The target is a secreted protein from Pseudomonadota.

Target sequence: MRYCFVLLFAATPALAEPPVVEAVQAAQSGSGWRFDVTVSHPDTGWEHYADGWQVETETGDVLGTRLLAHPHETEQPFTRSLSGMSIPEGITTVYIRTKCLVDGWSRETVQYSLK

Starting nanobody binder, numbered sequentially: QVQLVESGGGVVQPGRSLRLSCAASGFTFSNAVMGWYRQAPGKQRELVAYIIIGSGETRYADSVKGRFTISRDNSKNTMYLQMNSLKPEDTAVYYCAREDLSPYSELYWGQGTQVTVSS

In silico complex, binder last:
Amino acid sequence: MRYCFVLLFAATPALAEPPVVEAVQAAQSGSGWRFDVTVSHPDTGWEHYADGWQVETETGDVLGTRLLAHPHETEQPFTRSLSGMSIPEGITTVYIRTKCLVDGWSRETVQYSLK
Amino acid sequence: QVQLVESGGGVVQPGRSLRLSCAASGFTFSNAVMGWYRQAPGKQRELVAYIIIGSGETRYADSVKGRFTISRDNSKNTMYLQMNSLKPEDTAVYYCAREDLSPYSELYWGQGTQVTVSS
Repeated sequence: MRYCFVLLFAATPALAEPPVVEAVQAAQSGSGWRFDVTVSHPDTGWEHYADGWQVETETGDVLGTRLLAHPHETEQPFTRSLSGMSIPEGITTVYIRTKCLVDGWSRETVQYSLK
Repeated sequence: QVQLVESGGGVVQPGRSLRLSCAASGFTFSNAVMGWYRQAPGKQRELVAYIIIGSGETRYADSVKGRFTISRDNSKNTMYLQMNSLKPEDTAVYYCAREDLSPYSELYWGQGTQVTVSS
């Protein structure tokens, strides 16, 4: 299995610091797809933390959303998983978008090849 | 099989109280991290309160601090949410959720219970 990283282009108008995708791994089983996504973010507590990521199609349709349950002020980076995802036949590339409580969904995505 | 069953929702006037319950089974309760989430129509599901079952440590979203109290009863494998001073903005489906403290954990959900606060 290969990890695919796409460099995130830092765009800075809004002082936003979206959670950074450090790693993505996906595998398919009979019950659907499982994604393990590792993120980092300078969480400072309940007022400011990475609170989700999601897997999207190229056109921006959401395939699955993983809420991140609480701040991780000291355990960075961290990995959370989402299983049972249905990915339409013919889609070979998906896009990971992250969310910060304060800034909302990231403007950029990280591309991941399913194979 | 993890099961989470919420109860206690209803229709109430602003300023009133409700108590939600989440009966849990199918996992070691003391190892769990559990929470209440809510989803209003057209909005994404948001964290309301969360508890580390073993230690009893709790956290709250700012919008509910001082009004809501999360708790658990380990002998009944049940988590609670006491909701006081309810506001129309609290109207949502409330979900019980569970994960454990291990890396790669997944979030498991109950079916939800409706809370409606209107005059």

All structures and binding outcomes here are computed, not measured.

## Design 1

Problem: The binder's Tyr50 and Arg59 lie against target Trp46, with Tyr50 also reaching His70. Its Glu106 forms a salt bridge with target Arg34, touches Ser81 and hydrogen-bonds to Ser83. What follows from Tyr50→Ile, Arg59→His and Glu106→Leu?

Solution: This is a better predicted binder and replaces the start as the reference. Ile50 and His59 keep the Trp46 contact, binder Val33 takes over at His70, and Leu106 rests on target Ser81, Leu82 and Ser83. No single substitution can yet take the credit.

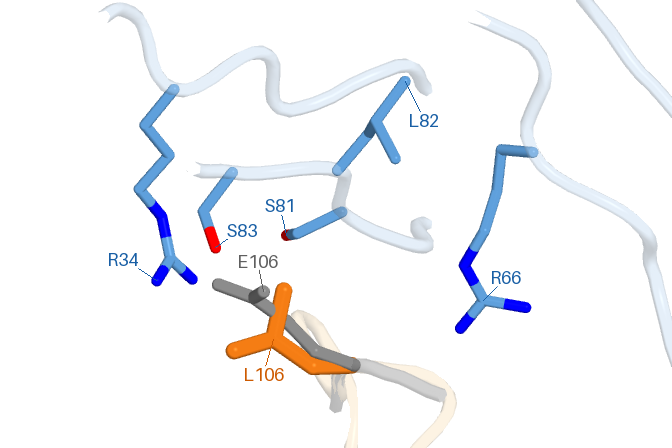
Glu106→Leu near target Arg34 and Ser81 to Ser83, with the old side chain gray, the new one orange and target residues blue. The close-ups each come from a single predicted structure, whose polar contacts are dashed; some don't hold up in repeat predictions, and the text doesn't count them.

## Design 2

Problem: Binder Leu106 covers the target strand from Ser81 to Ser83. What does restoring the charge with Leu106→Glu do?

Solution: The predicted effect is neutral, and the reference keeps leucine. Glutamate regains the Arg34 salt bridge and hydrogen-bonds to Ser83, but leaves Leu82. Polar bonding and nonpolar packing seem to be worth about the same here.

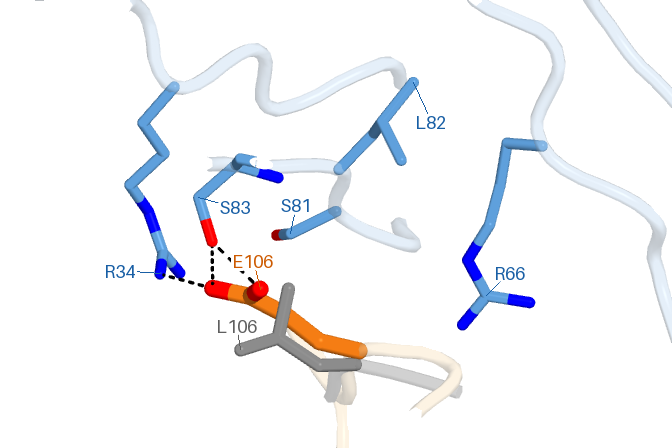
Leu106→Glu beside target Arg34, Arg66 and Ser81 to Ser83.

## Design 3

Problem: In the binder's CDR3 loop, Leu101 grazes target His70, Ser102 grazes target Arg80, and the Ser105 backbone hydrogen-bonds to target Arg66 and Ser81. How do Leu101→Phe, Ser102→Gly and Ser105→Asp fare?

Solution: The design ranks far lower. Phe101 finds no lasting partner, Gly102 stays marginal, and Asp105 keeps the Ser81 bond but loses the one to Arg66. Glycine's flexibility or the new charge may unsettle the loop, though the effects cannot be separated.

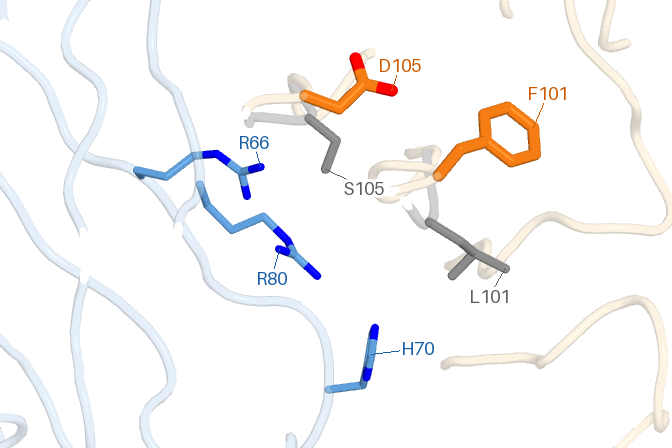
Ser105→Asp and Leu101→Phe with target Arg66, His70 and Arg80.

## Design 4

Problem: Binder His59 sits against target Trp46. Does going back with His59→Arg matter?

Solution: The reversal is computed to be unfavorable. Arginine touches the target's Trp46, Tyr49 and Leu101, so a wider reach is no guarantee of a gain. Elsewhere, binder Tyr104 loses its backbone bond to target Arg34, but the contacts give no clear explanation.

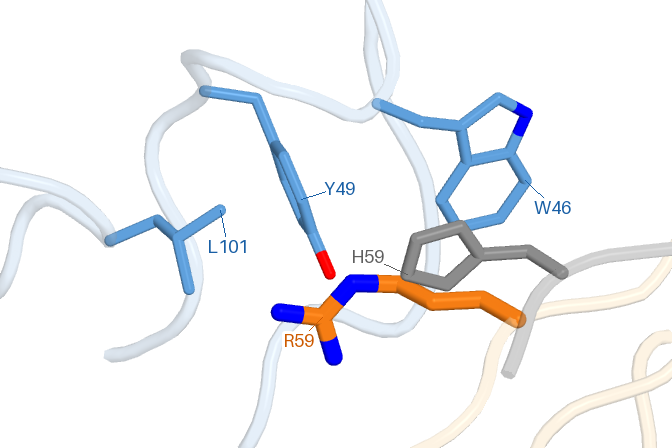
His59→Arg with target Trp46, Tyr49 and Leu101.

## Design 5

Problem: Binder His59 offers target Trp46 a flat, polar ring. What happens with the branched hydrocarbon of His59→Ile?

Solution: The substitution is predicted to diminish binding greatly, and no reliable bound arrangement emerges. Histidine's ring may fit against tryptophan in a way that hydrophobicity alone cannot reproduce.

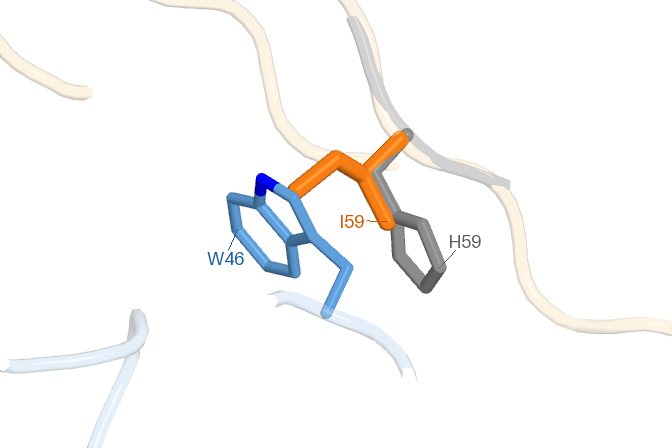
His59→Ile beside target Trp46, overlaid on the reference pose.

## Design 6

Problem: Binder Glu99 forms salt bridges with target Arg66 and Arg80 and touches Ala69. Binder Ser105 bonds to Arg66 and Ser81, while Leu106 covers Ser81 to Ser83. What comes of Glu99→Trp, Ser105→Trp and Leu106→Asp?

Solution: The result is a much poorer predicted binder, with no dependable placement on the target. Lost charge pairing, crowding by two large rings and lost leucine packing are all plausible causes.

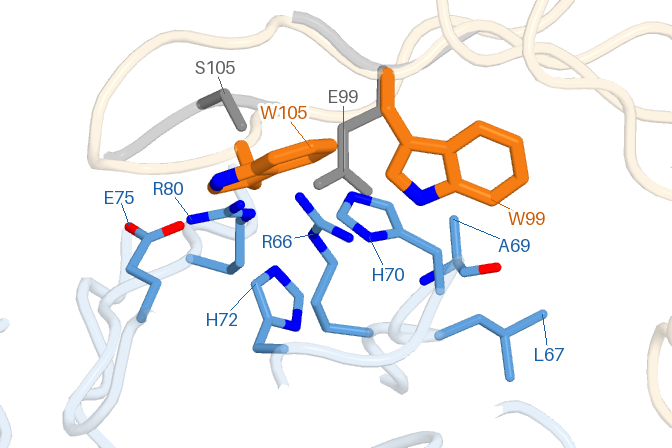
Ser105→Trp and Glu99→Trp on the reference pose, near target Arg66, His70 and Arg80.

## Design 7

Problem: Binder Leu107 nestles against target Arg66 and Leu67. How does this site respond to Leu107→Lys?

Solution: The predicted effect is strongly negative, and the complex's geometry becomes uncertain. Lysine probably brings a positive charge too near Arg66 while depriving Leu67 of a nonpolar partner.

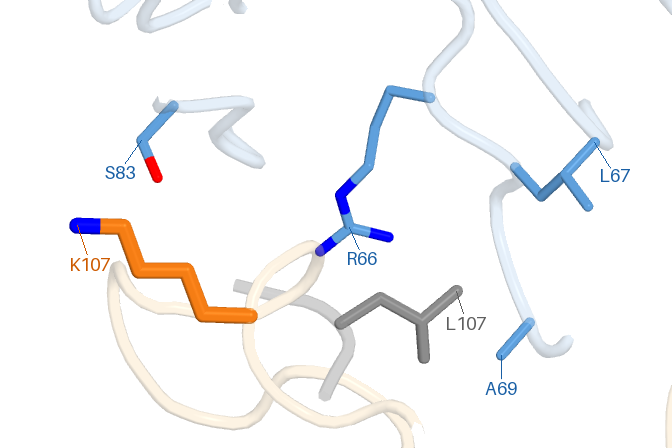
Leu107→Lys placed on the reference pose by target Arg66 and Leu67.

## Design 8

Problem: Binder Tyr104 leans on target Asp36 and Thr79, and its backbone bonds to Arg34, Thr79 and Ser81. Binder Glu99 pairs with Arg66 and Arg80, and Leu106 covers Ser81 to Ser83. Where do Glu99→Leu, Tyr104→Thr and Leu106→Gly leave the design?

Solution: It ranks far below the reference and cannot be positioned with confidence. A charge and two sizeable packing groups disappear together, and any of these losses could contribute.

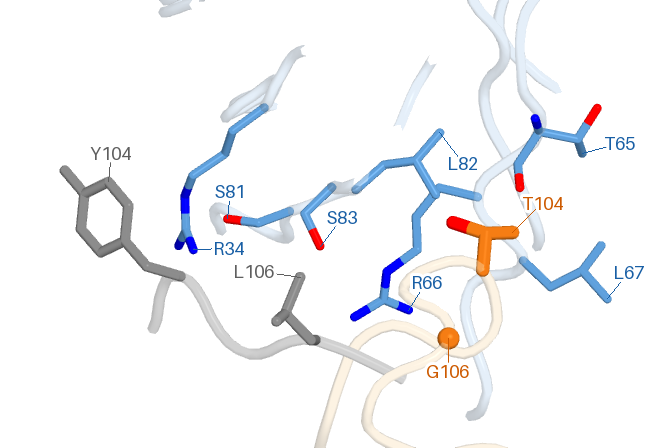
Tyr104→Thr and Leu106→Gly on the reference pose, near target Arg34, Arg66 and Ser81 to Ser83.

## Design 9

Problem: Binder Glu99 links target Arg66 and Arg80. What does Glu99→Trp do by itself?

Solution: It is computed to be highly unfavorable, leaving no trustworthy pose. Tryptophan can stack against arginine, but here a bulky neutral ring apparently cannot replace a carboxylate that pairs with both positive charges.

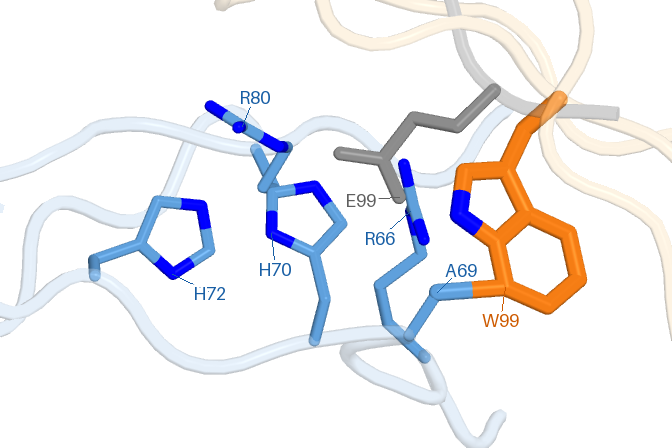
Glu99→Trp with target Arg66, Ala69, His70 and Arg80.

## Design 10

Problem: Val33, in the binder's CDR1, touches target His70. What does Val33→Tyr do by itself?

Solution: It is predicted to boost binding, and this design becomes the reference. Tyr33 still meets His70, and binder Ile50 gains contact with target Ala69. The aromatic ring likely offers histidine a broader surface than valine does.

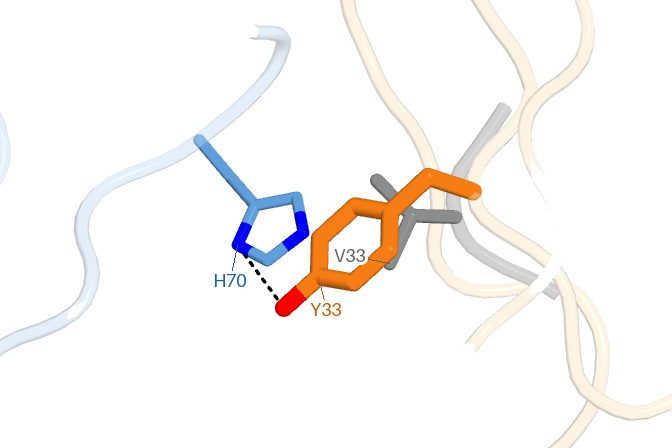
Val33→Tyr beside target His70.

## Design 11

Problem: The binder's Tyr33, His59 and Leu106 meet target His70, Trp46 and Ser81 to Ser83, respectively. What if Tyr33→Val, His59→Arg and Leu106→Glu restore the starting residues?

Solution: The design is a far poorer predicted binder. Val33 retains His70, Arg59 forms a salt bridge with target Glu47, and Glu106 forms one with Arg34, which loses its bond to binder Tyr104. The earlier single substitutions point to positions 33 and 59 as the likely cost, which the added salt bridges fail to repay.

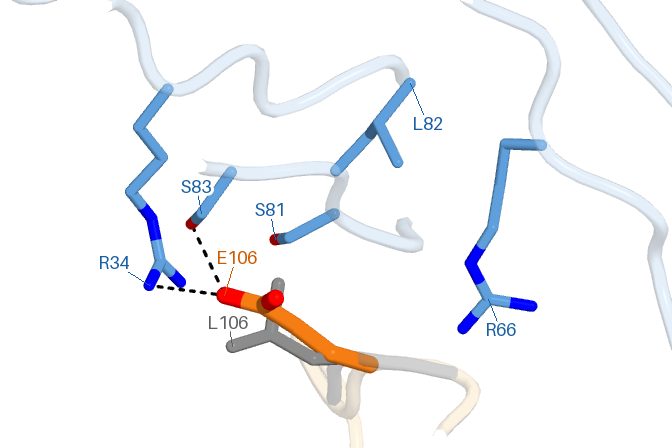
Leu106→Glu with target Arg34 and Ser81 to Ser83.

## Design 12

Problem: Binder Tyr104 rests on target Asp36 and Thr79 while its backbone bonds to Arg34, Thr79 and Ser81. How does Tyr104→Ile compare?

Solution: It ranks much lower. Ile104 only touches Thr79, the backbone bonds vanish, and binder Leu106 loses target Ser83. The tyrosine ring probably supplies packing that a branched side chain cannot match.

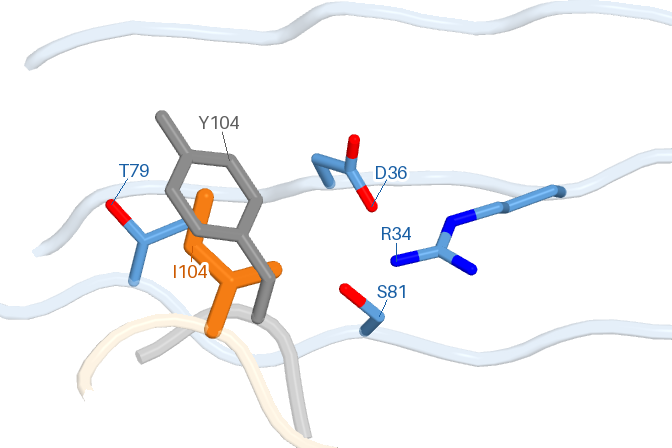
Tyr104→Ile with target Arg34, Asp36, Thr79 and Ser81.

## Design 13

Problem: Binder Ile50 contacts target Trp46 and Ala69, His59 shares Trp46, and Tyr104 lies on Asp36 and Thr79. What is the effect of Ile50→Met, His59→Tyr and Tyr104→Asp?

Solution: The predicted effect is sharply negative. Met50 and Tyr59 keep their partners, but Asp104 merely brushes target Arg34 and makes none of the backbone bonds. Repulsion from Asp36 is a reasonable suspect, although this substitution is not tested alone.

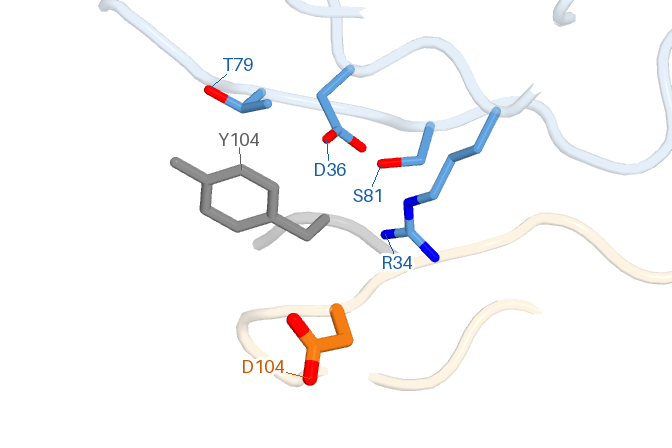
Tyr104→Asp among target Arg34, Asp36, Thr79 and Ser81.

## Design 14

Problem: The binder's rings at 33, 59 and 104 meet target His70, Trp46, and Asp36 with Thr79, respectively. What results from Tyr33→Val, His59→Arg and Tyr104→Gly?

Solution: The combination is computed to be very unfavorable. Val33 and Arg59 keep their partners, and Gly104 preserves backbone bonds to Thr79 and Ser81 without the ring's packing. That loss may matter, but both reversals are probably costly too.

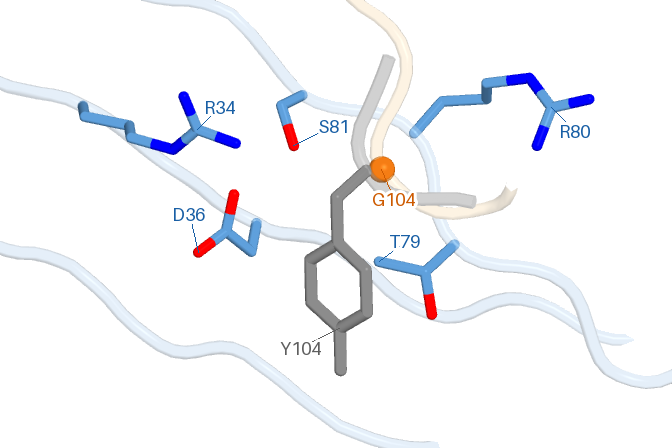
Tyr104→Gly near target Arg34, Asp36 and Thr79 to Ser81.

## Design 15

Problem: Binder His59 touches target Trp46, Glu99 pairs with target Arg66 and Arg80, and Pro103 skims target Thr79 and Arg80. How do His59→Leu, Glu99→Asp and Pro103→Lys play out?

Solution: They are predicted to diminish binding severely, and no convincing complex forms. Aspartate may be too short to span the arginines, lysine may repel Arg80, and leucine lacks histidine's ring. Their individual shares are unknown.

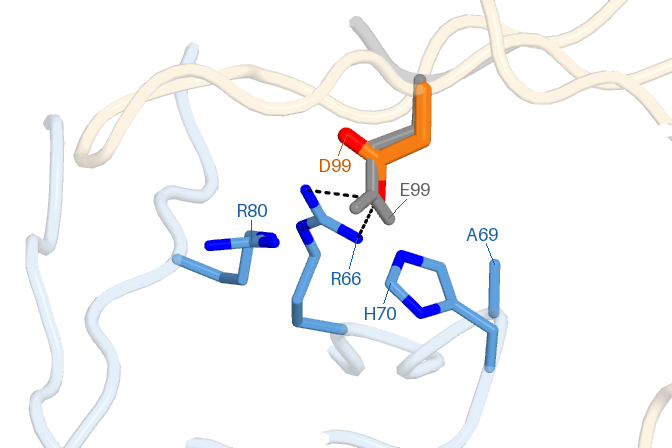
Glu99→Asp with target Arg66, Ala69, His70 and Arg80.

## Design 16

Problem: Binder Glu99 faces target Arg66 and Arg80. What should we expect from Glu99→Arg?

Solution: This is a much poorer predicted binder, without a settled pose. A positive side chain beside two arginines presumably turns attraction into repulsion. Like tryptophan, it removes the negative charge this site appears to need.

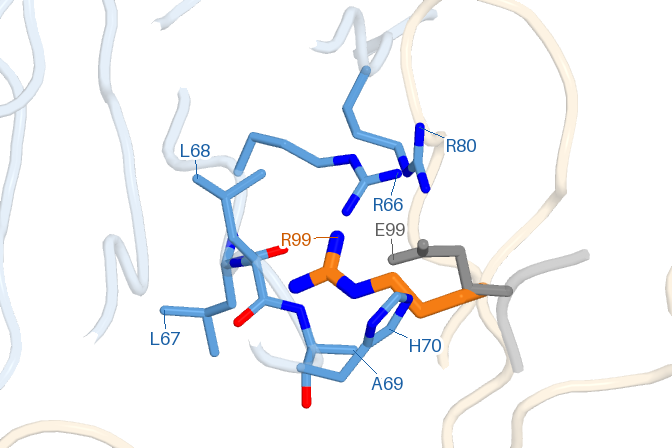
Glu99→Arg overlaid on the reference pose, near target Arg66 to His70 and Arg80.

## Design 17

Problem: Binder Leu106 lies along target Ser81, Leu82 and Ser83. How does the small, polar side chain of Leu106→Ser fare?

Solution: It ranks lower, so the reference stands. Ser106 makes only glancing contact with target Arg66, Ser81 and Ser83. It seems too short to supply either leucine's packing or glutamate's salt bridge.

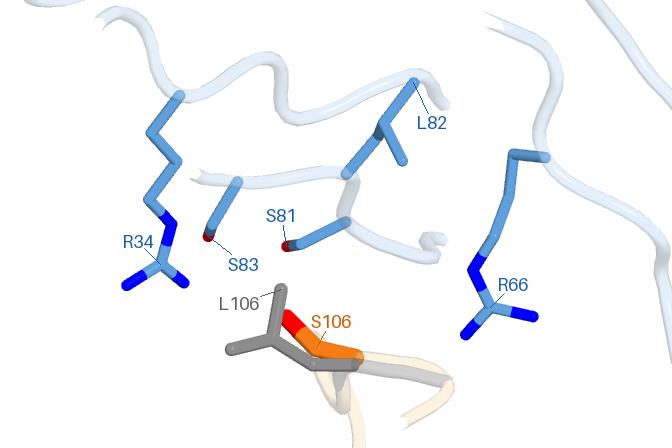
Leu106→Ser with target Arg34, Arg66 and Ser81 to Ser83.

## What the target wants

The best overall is design 10, carrying Val33→Tyr, Tyr50→Ile, Arg59→His and Glu106→Leu. It is a far better predicted binder than the start, with a moderately confident interface.

Final sequence: QVQLVESGGGVVQPGRSLRLSCAASGFTFSNAYMGWYRQAPGKQRELVAIIIIGSGETHYADSVKGRFTISRDNSKNTMYLQMNSLKPEDTAVYYCAREDLSPYSLLYWGQGTQVTVSS

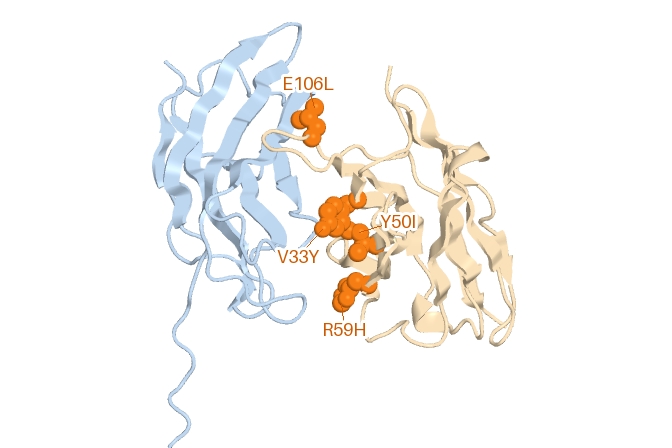
The final complex, with the target pale blue, the binder pale orange and side chains that differ from the start as orange spheres.

The predictions favor a CDR3 whose backbone at 104 and 105 pairs with the target strand at Thr79 and Ser81. Around it, they favor glutamate at 99 for target Arg66 and Arg80, tyrosine at 104 over Asp36 and Thr79, and nonpolar Leu107 joining binder Tyr37 and Trp109 around target Leu67. Position 106 accepts either leucine or glutamate.

Outside CDR3, they favor rings against rings: binder Tyr33 on target His70 and binder His59 on target Trp46. The binder's Ile50 also meets Trp46, though its own contribution is untested.

They disfavor losing the acid at 99, a positive charge at 107, giving up the ring at 104, a small side chain at 106, and arginine or isoleucine at 59. Extra contacts or salt bridges alone do not ensure better predicted binding.